# Mutating a minibinder against a Strongylus vulgaris ShKT protein

The target is the ShKT domain-containing protein from Strongylus vulgaris.

Target sequence: MMSLLLFAILLGSSLAQQAPVDNNCTDAQLKYDATAVNCEDKLSGTECENIFGKTKAEVGKDAKDREAKCFLTADKKQTSDQVKRFAILVCPKTCGFCCQTPEYNCENNHDARIDCSRVTTDMCKDSLWKPILSKDCPKTCGLCLEGVVRMATFV

Starting minibinder: VRFKFEEELEGITSSSELFDFALDVLEELYQAEAESDDDAARERLRRLRRILVDLLFLFLYYGGDDPERRRRVIRRIRRFLRRIARRAQ

Computed backbone of the complex, before any changes:
């Protein structure tokens, strides 16, 4: 004898608003792609876990599972650019926001003569490859700021 | 490092603007730490950066919905930023 009250509770759950999501740094299937995690956190893995939570971004995982503390207000009801900017500054890999750090926030060259998906970390650091990759695969290598004069002296 | 940063700080009246400004300072502290050749200077910068990260975390999460906690943390952030600005002169 299930009451109408229990039935109404189930219907209420089905009608609940979805929590906000952030689908940045994902593929067409809204799974984290390599650009979500191709940088390093500024804090230790333990510090990032303590701040943002235990669910780390990984290639192939669904971005709907991104930790709320990476981009939502404390009550989890609204997105917050300030929360997200903090996450990007301190733990971009943990939060799956590497593609939005300044070093990675550009596009690879559409006319690249090499396949950027085959570029390795060692190639990005190689003195012979680095000048080529800064032009062809800057997003892949975190070289989006190469050749840009930093304006610190004008502040 | 923005050496005129104290004037900018004193012109900020909203908590939201202050938080954004503190994030700008945090970014500059990371850059200065990475560029430092001096171990003692790097350690001082790392200590400042850790304090600022802790204050920003407290503002975002410890304050929660409590306006008085948020105001206390904002006052601590402003005081800390003033200290940084004066040493950068």

All structures and binding effects here are computed predictions, not measurements.

## p.Asp20Pro, p.Phe57Leu and p.Leu60Val

Q: Do these mutations leave binding unchanged?

A: No, predicted binding drops sharply. Pro20 gives up aspartate's hydrogen bonds to target Gln82 and Arg85, and probably strains its helix. Leu57 still meets target Ile51, but the shorter Val60 loses target Phe86. Any of the three could contribute, and the starting design remains the baseline.

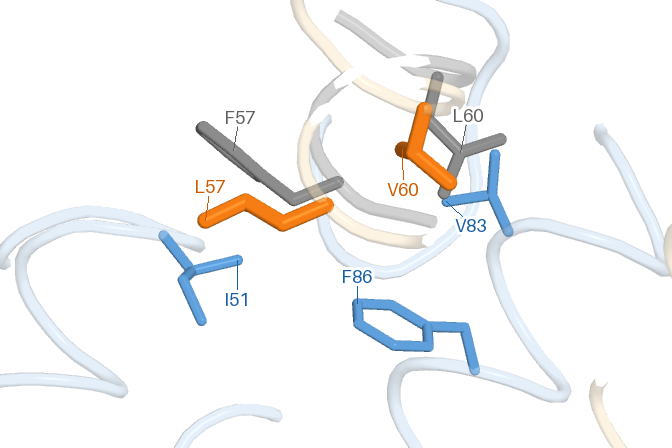
Mutations p.Phe57Leu and p.Leu60Val by target Ile51, Val83 and Phe86, with old side chains gray, new ones orange and target residues blue. The close-ups each come from a single predicted structure, whose polar contacts are dashed; the text goes by what most predictions agree on, which may be fewer bonds.

## p.Phe19Asn and p.Tyr61Trp

Q: Is my colleague right that this variant binds more poorly than the baseline?

A: No, predicted binding is comparable. Asn19 only grazes target Gln82, where phenylalanine packed. Trp61 loses tyrosine's hydrogen bond to the backbone of target Lys69, but lies against that residue, Ala74 and Val83. Gains and losses may cancel, and neither mutation is kept.

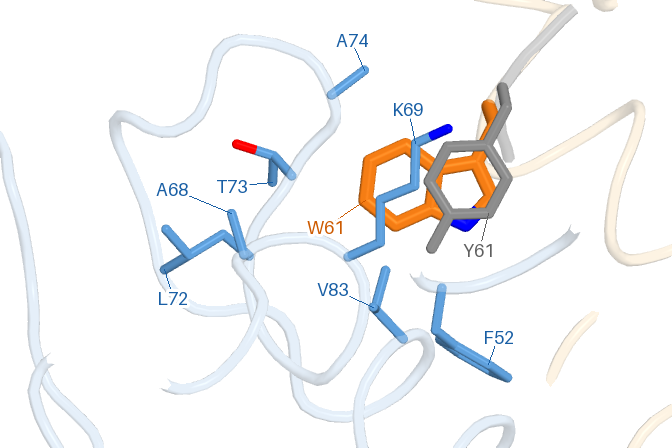
Mutation p.Tyr61Trp with target residues including Lys69, Ala74 and Val83.

## p.Tyr30Arg and p.Val53Thr

Q: Tighter or looser binding?

A: Much looser, by prediction. Like tyrosine, Arg30 rests on target Lys42, but it brings positive charges together, which may outweigh its new hydrogen bond to the target's Leu89 backbone. Thr53 keeps valine's contact with target Phe86 while adding a polar hydroxyl there. Binder Glu27 also loses its salt bridge to target Arg85. The baseline stands.

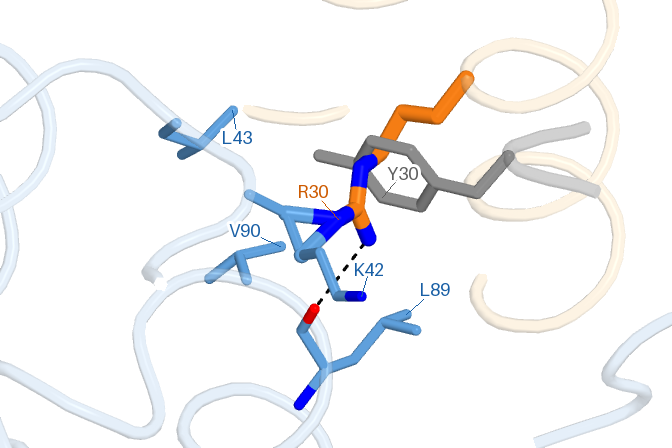
Mutation p.Tyr30Arg by target Lys42, Leu43, Leu89 and Val90.

## p.Asp20Glu, p.Leu23Gln and p.Leu26Met

Q: My supervisor asked me to check: is this a better binder than the baseline?

A: No, it is predicted to be far poorer and is dropped. It has no reliable docked position, so only the old contacts offer clues. Asp20 hydrogen-bonded to target Gln82 and Arg85, Leu26 was marginal, and Leu23 covered target Arg85, Phe86 and Leu89. Polar glutamine on that largely greasy patch is a plausible culprit.

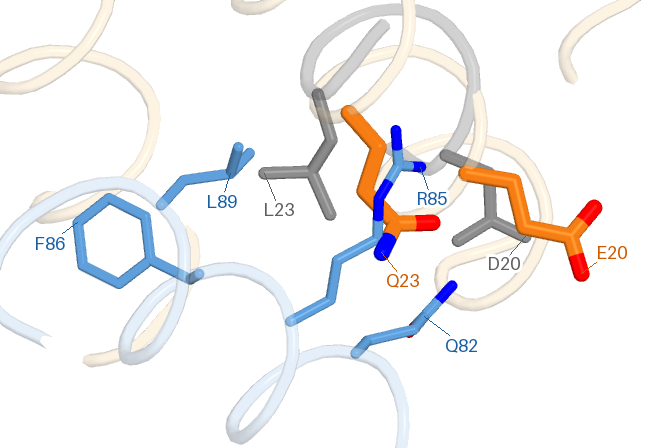
Mutations p.Leu23Gln and p.Asp20Glu laid onto the earlier pose, by target Gln82, Arg85, Phe86 and Leu89.

## p.Tyr30Arg and p.Tyr61Arg

Q: Verdict on this pair?

A: Strongly detrimental in the model, so the baseline holds. The new contacts are too uncertain to read, but the tyrosines lay against target Lys42 and Lys69, either of which could repel arginine. Both variants containing Arg30 fare badly, though neither tests it alone.

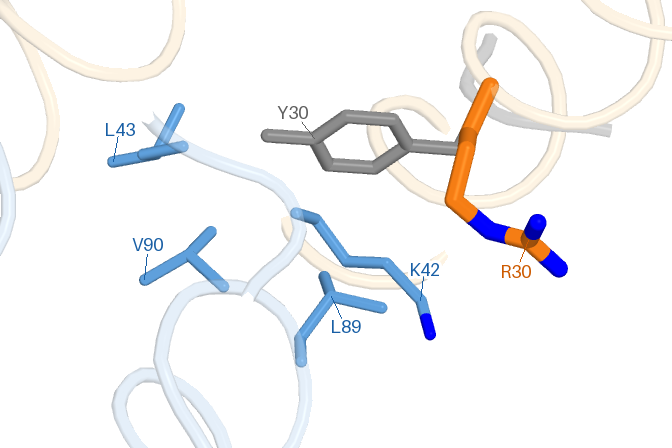
Mutation p.Tyr30Arg with target Lys42, Leu43, Leu89 and Val90.

## p.Leu23Met and p.Glu27Asp

Q: Does binding stay the same after these mutations?

A: No, predicted binding goes up, and this becomes the baseline. Flexible Met23 covers target Arg85, Phe86 and Leu89, as leucine did. The shorter Asp27 stays against Leu89 but lacks glutamate's salt bridge to Arg85.

The binder also shifts. Its Asp20 takes over that salt bridge, its Phe5 reaches target Phe154, and its Leu60 meets target Gln82, which loses hydrogen bonds to binder Ser16 and Asp20. The gain may come from this overall reseating.

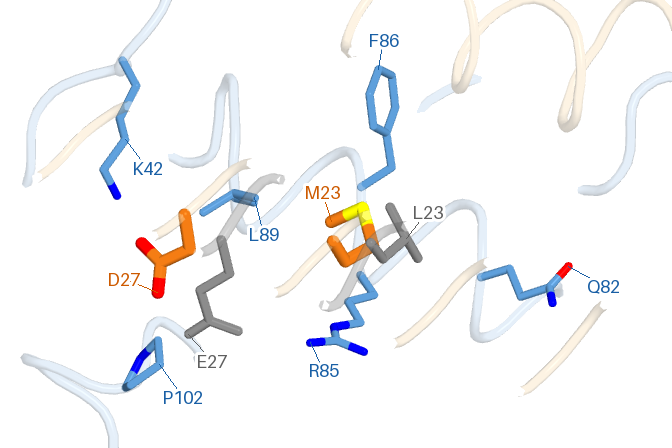
Mutations p.Leu23Met and p.Glu27Asp with target residues including Arg85, Phe86 and Leu89.

## p.Glu28Val, p.Leu56Phe and p.Phe59Met

Q: My colleague thinks this variant binds more weakly than the baseline. Do you agree?

A: Yes, the prediction sides with your colleague, and it is set aside. Glu28 lay against target Thr153 and Phe154, whereas valine just brushes Thr153. Met59 loses a faint contact with target Gln82. Phe56 meets target Phe86 as leucine did, though its ring may be too bulky there.

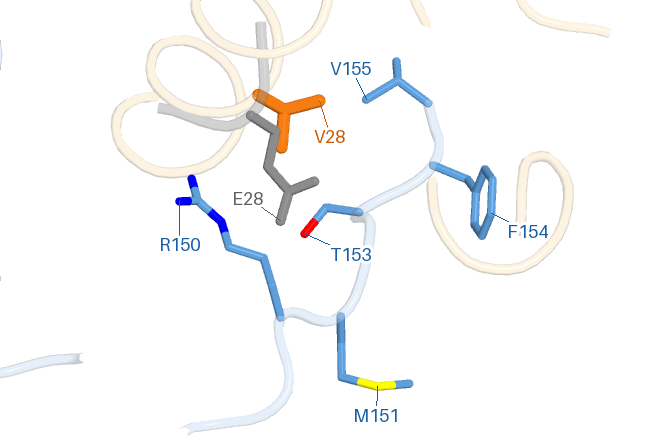
Mutation p.Glu28Val with target residues including Thr153 and Phe154.

## p.Tyr30Leu, p.Leu56Ile and p.Tyr61Met

Q: Does binding tighten or loosen?

A: It is predicted to tighten, and all three mutations enter the baseline. Leu30 keeps target Lys42 and trades Leu43 for Leu89. Ile56 stays on target Phe86, which binder Leu26 and Phe57 now also reach. Met61 leaves target Lys69, giving up a backbone hydrogen bond, and sits on Ala74 and Val83.

Fuller hydrophobic packing around Phe86 and Leu89 probably helps. So might the end of a like-charge encounter between binder Asp65 and target Asp75.

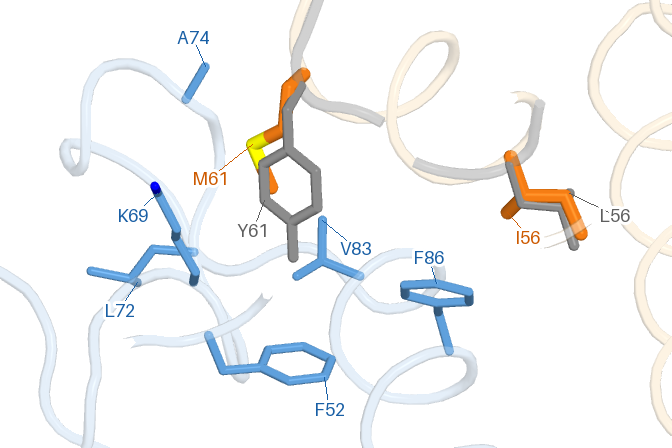
Mutations p.Tyr61Met and p.Leu56Ile with target residues including Ala74, Val83 and Phe86.

## p.Arg50Phe, p.Phe59Met and p.Leu60Pro

Q: Could you help me check for my supervisor whether this beats the baseline?

A: No, it is a poorer binder by prediction and is discarded. Phe50 cannot form arginine's salt bridge to target Glu47, and Met59 drifts off target Gln82. Leu60 spanned target Gln82, Val83 and Phe86, while proline retains only Val83 and may distort the helix.

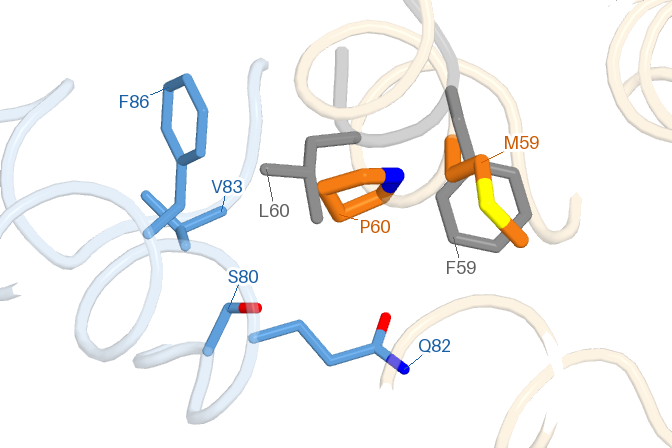
Mutations p.Leu60Pro and p.Phe59Met by target Ser80, Gln82, Val83 and Phe86.

## p.Ser16Asn, p.Leu30Ala and p.Leu60Met

Q: What is the verdict here?

A: Detrimental, as computed, so the baseline is unchanged. Asn16 gains a hydrogen bond to target Gln82, and binder Asp27 a salt bridge to target Lys42. However, little Ala30 cannot reach target Leu89, Met60 loses Gln82, and binder Met61 slips off target Val83. The polar gains apparently do not repay the lost packing.

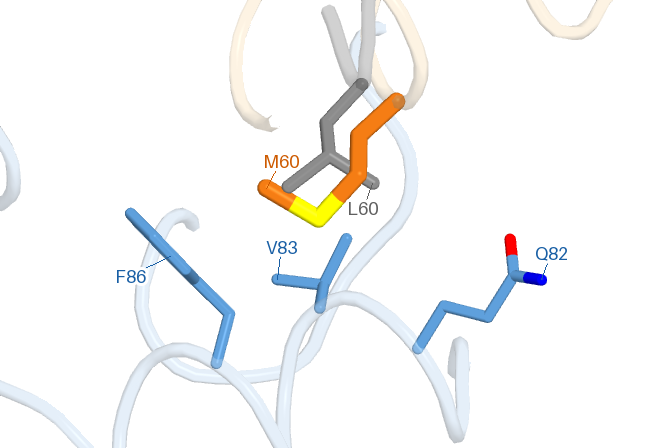
Mutation p.Leu60Met by target Gln82, Val83 and Phe86.

## p.Met23Ile, p.Asp27Thr and p.Phe57Met

Q: Is binding unaffected by these mutations?

A: Yes, essentially, in the model, and none is kept. Ile23 loses target Arg85 but holds Phe86 and Leu89. Thr27 still touches Leu89, and Met57 preserves phenylalanine's contacts with target Ile51 and Phe86. Keeping this hydrophobic center seems sufficient, even though binder Met61 leaves target Ala74 and Val83.

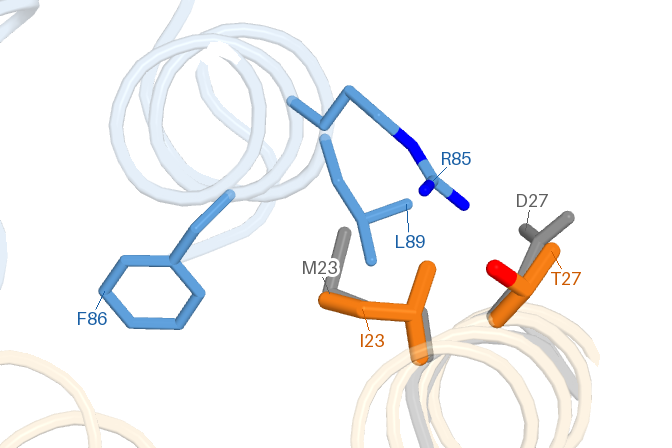
Mutations p.Met23Ile and p.Asp27Thr by target Arg85, Phe86 and Leu89.

## p.Arg2Lys, p.Ala32Glu and p.Arg50Ser

Q: Is it true, as my colleague thinks, that these weaken binding?

A: No, predicted binding is similar, and the baseline stays. Binder positions 2 and 32 make no lasting target contact before or after. Ser50 replaces the salt bridge to target Glu47 with a hydrogen bond, suggesting that a positive charge is optional at this position.

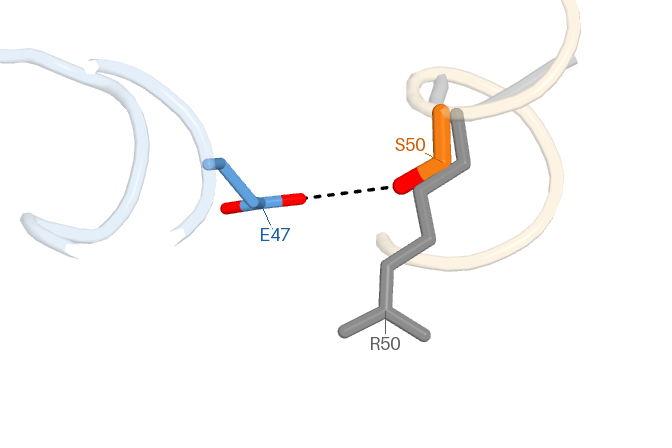
Mutation p.Arg50Ser by target Glu47.

## p.Glu35Ala and p.Asp66Asn

Q: Tighter or looser with this pair?

A: Neither, really, according to the prediction. Each removes a negative charge, in a helix and a loop respectively, but neither site engages the target steadily. Binder Met61 picks up target Lys69 without evident benefit, and the pair is not adopted.

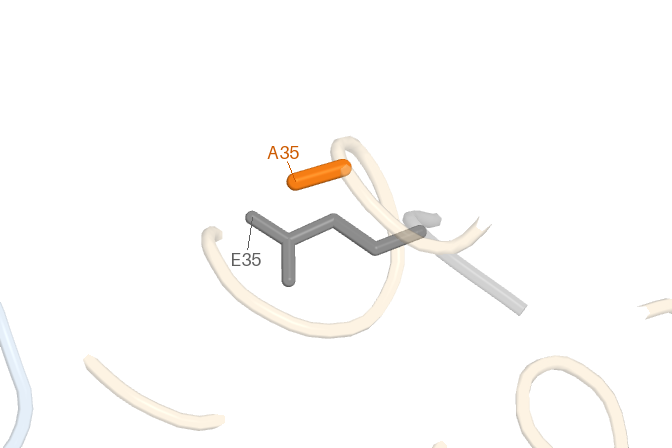
Mutation p.Glu35Ala, with no target residue near enough to draw.

## p.Met23Pro and p.Ile56Tyr

Q: My supervisor would like to know: does this improve on the baseline?

A: No, it is predicted to bind far more poorly and is left behind. Pro23 keeps target Leu89 but loses Arg85 and Phe86, and likely disturbs its helix. Along that helix, Leu26 comes off Phe86, and Asp27 and Leu30 come off Leu89. Tyr56 still touches Phe86 but may crowd it.

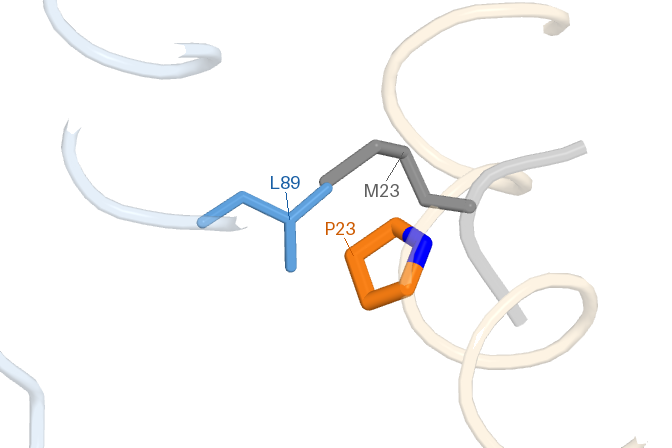
Mutation p.Met23Pro by target Leu89, with the old binder laid onto the new pose.

## p.Ala22Gly, p.Phe57Thr and p.Met61Thr

Q: Verdict on these three?

A: Neutral by prediction, so the baseline is retained. Binder position 22 stays off the target. Thr57 only skims target Ile51 and Phe86, while Thr61 loses target Val83 and scarcely reaches Ala74. The contacts do not explain why shedding this packing costs so little.

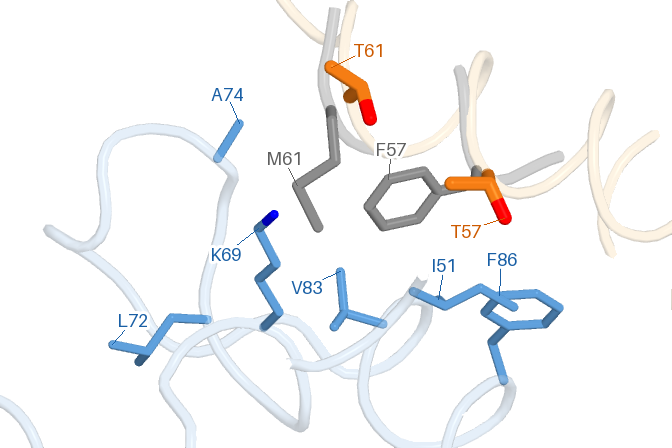
Mutations p.Phe57Thr and p.Met61Thr with target residues including Ile51, Ala74, Val83 and Phe86.

## What this target wants from a binder

The best design carries p.Leu23Met, p.Glu27Asp, p.Tyr30Leu, p.Leu56Ile and p.Tyr61Met. It is predicted to bind far better than the start, with a confidently modelled interface.

Final sequence: VRFKFEEELEGITSSSELFDFAMDVLDELLQAEAESDDDAARERLRRLRRILVDLIFLFLMYGGDDPERRRRVIRRIRRFLRRIARRAQ

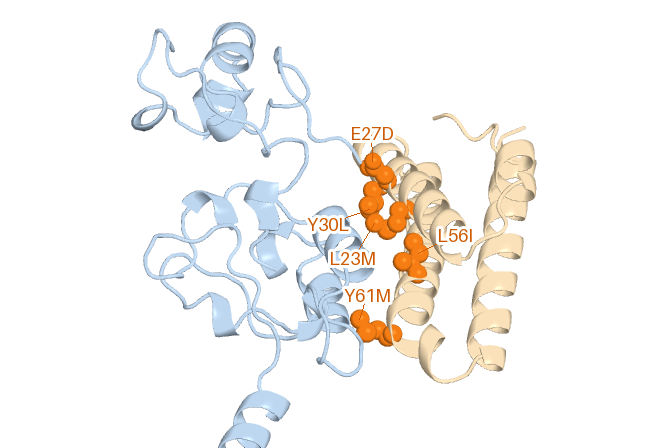
The final complex, with the target pale blue, the binder pale orange and side chains that differ from the start as orange spheres.

The predictions favor two helices laying medium-sized hydrophobic side chains over target Phe86 and Leu89. On one, that means methionine or isoleucine at binder position 23 and leucine at 26 and 30. On the other, it means Val53, Ile56 and Leu60, since every variant replacing Leu60 fares worse. Positions 57 and 61 add packing but appear more forgiving.

At the edges, binder Asp20 pairs with target Arg85, and binder Arg49 and Arg50 with target Glu47, although serine is tolerated at 50.

Because the mutations come in groups, the warnings are inferences. The predictions argue against proline in the contact helices, a polar residue at 23, aromatic bulk at 56, and arginine facing the target's lysines, especially at 30.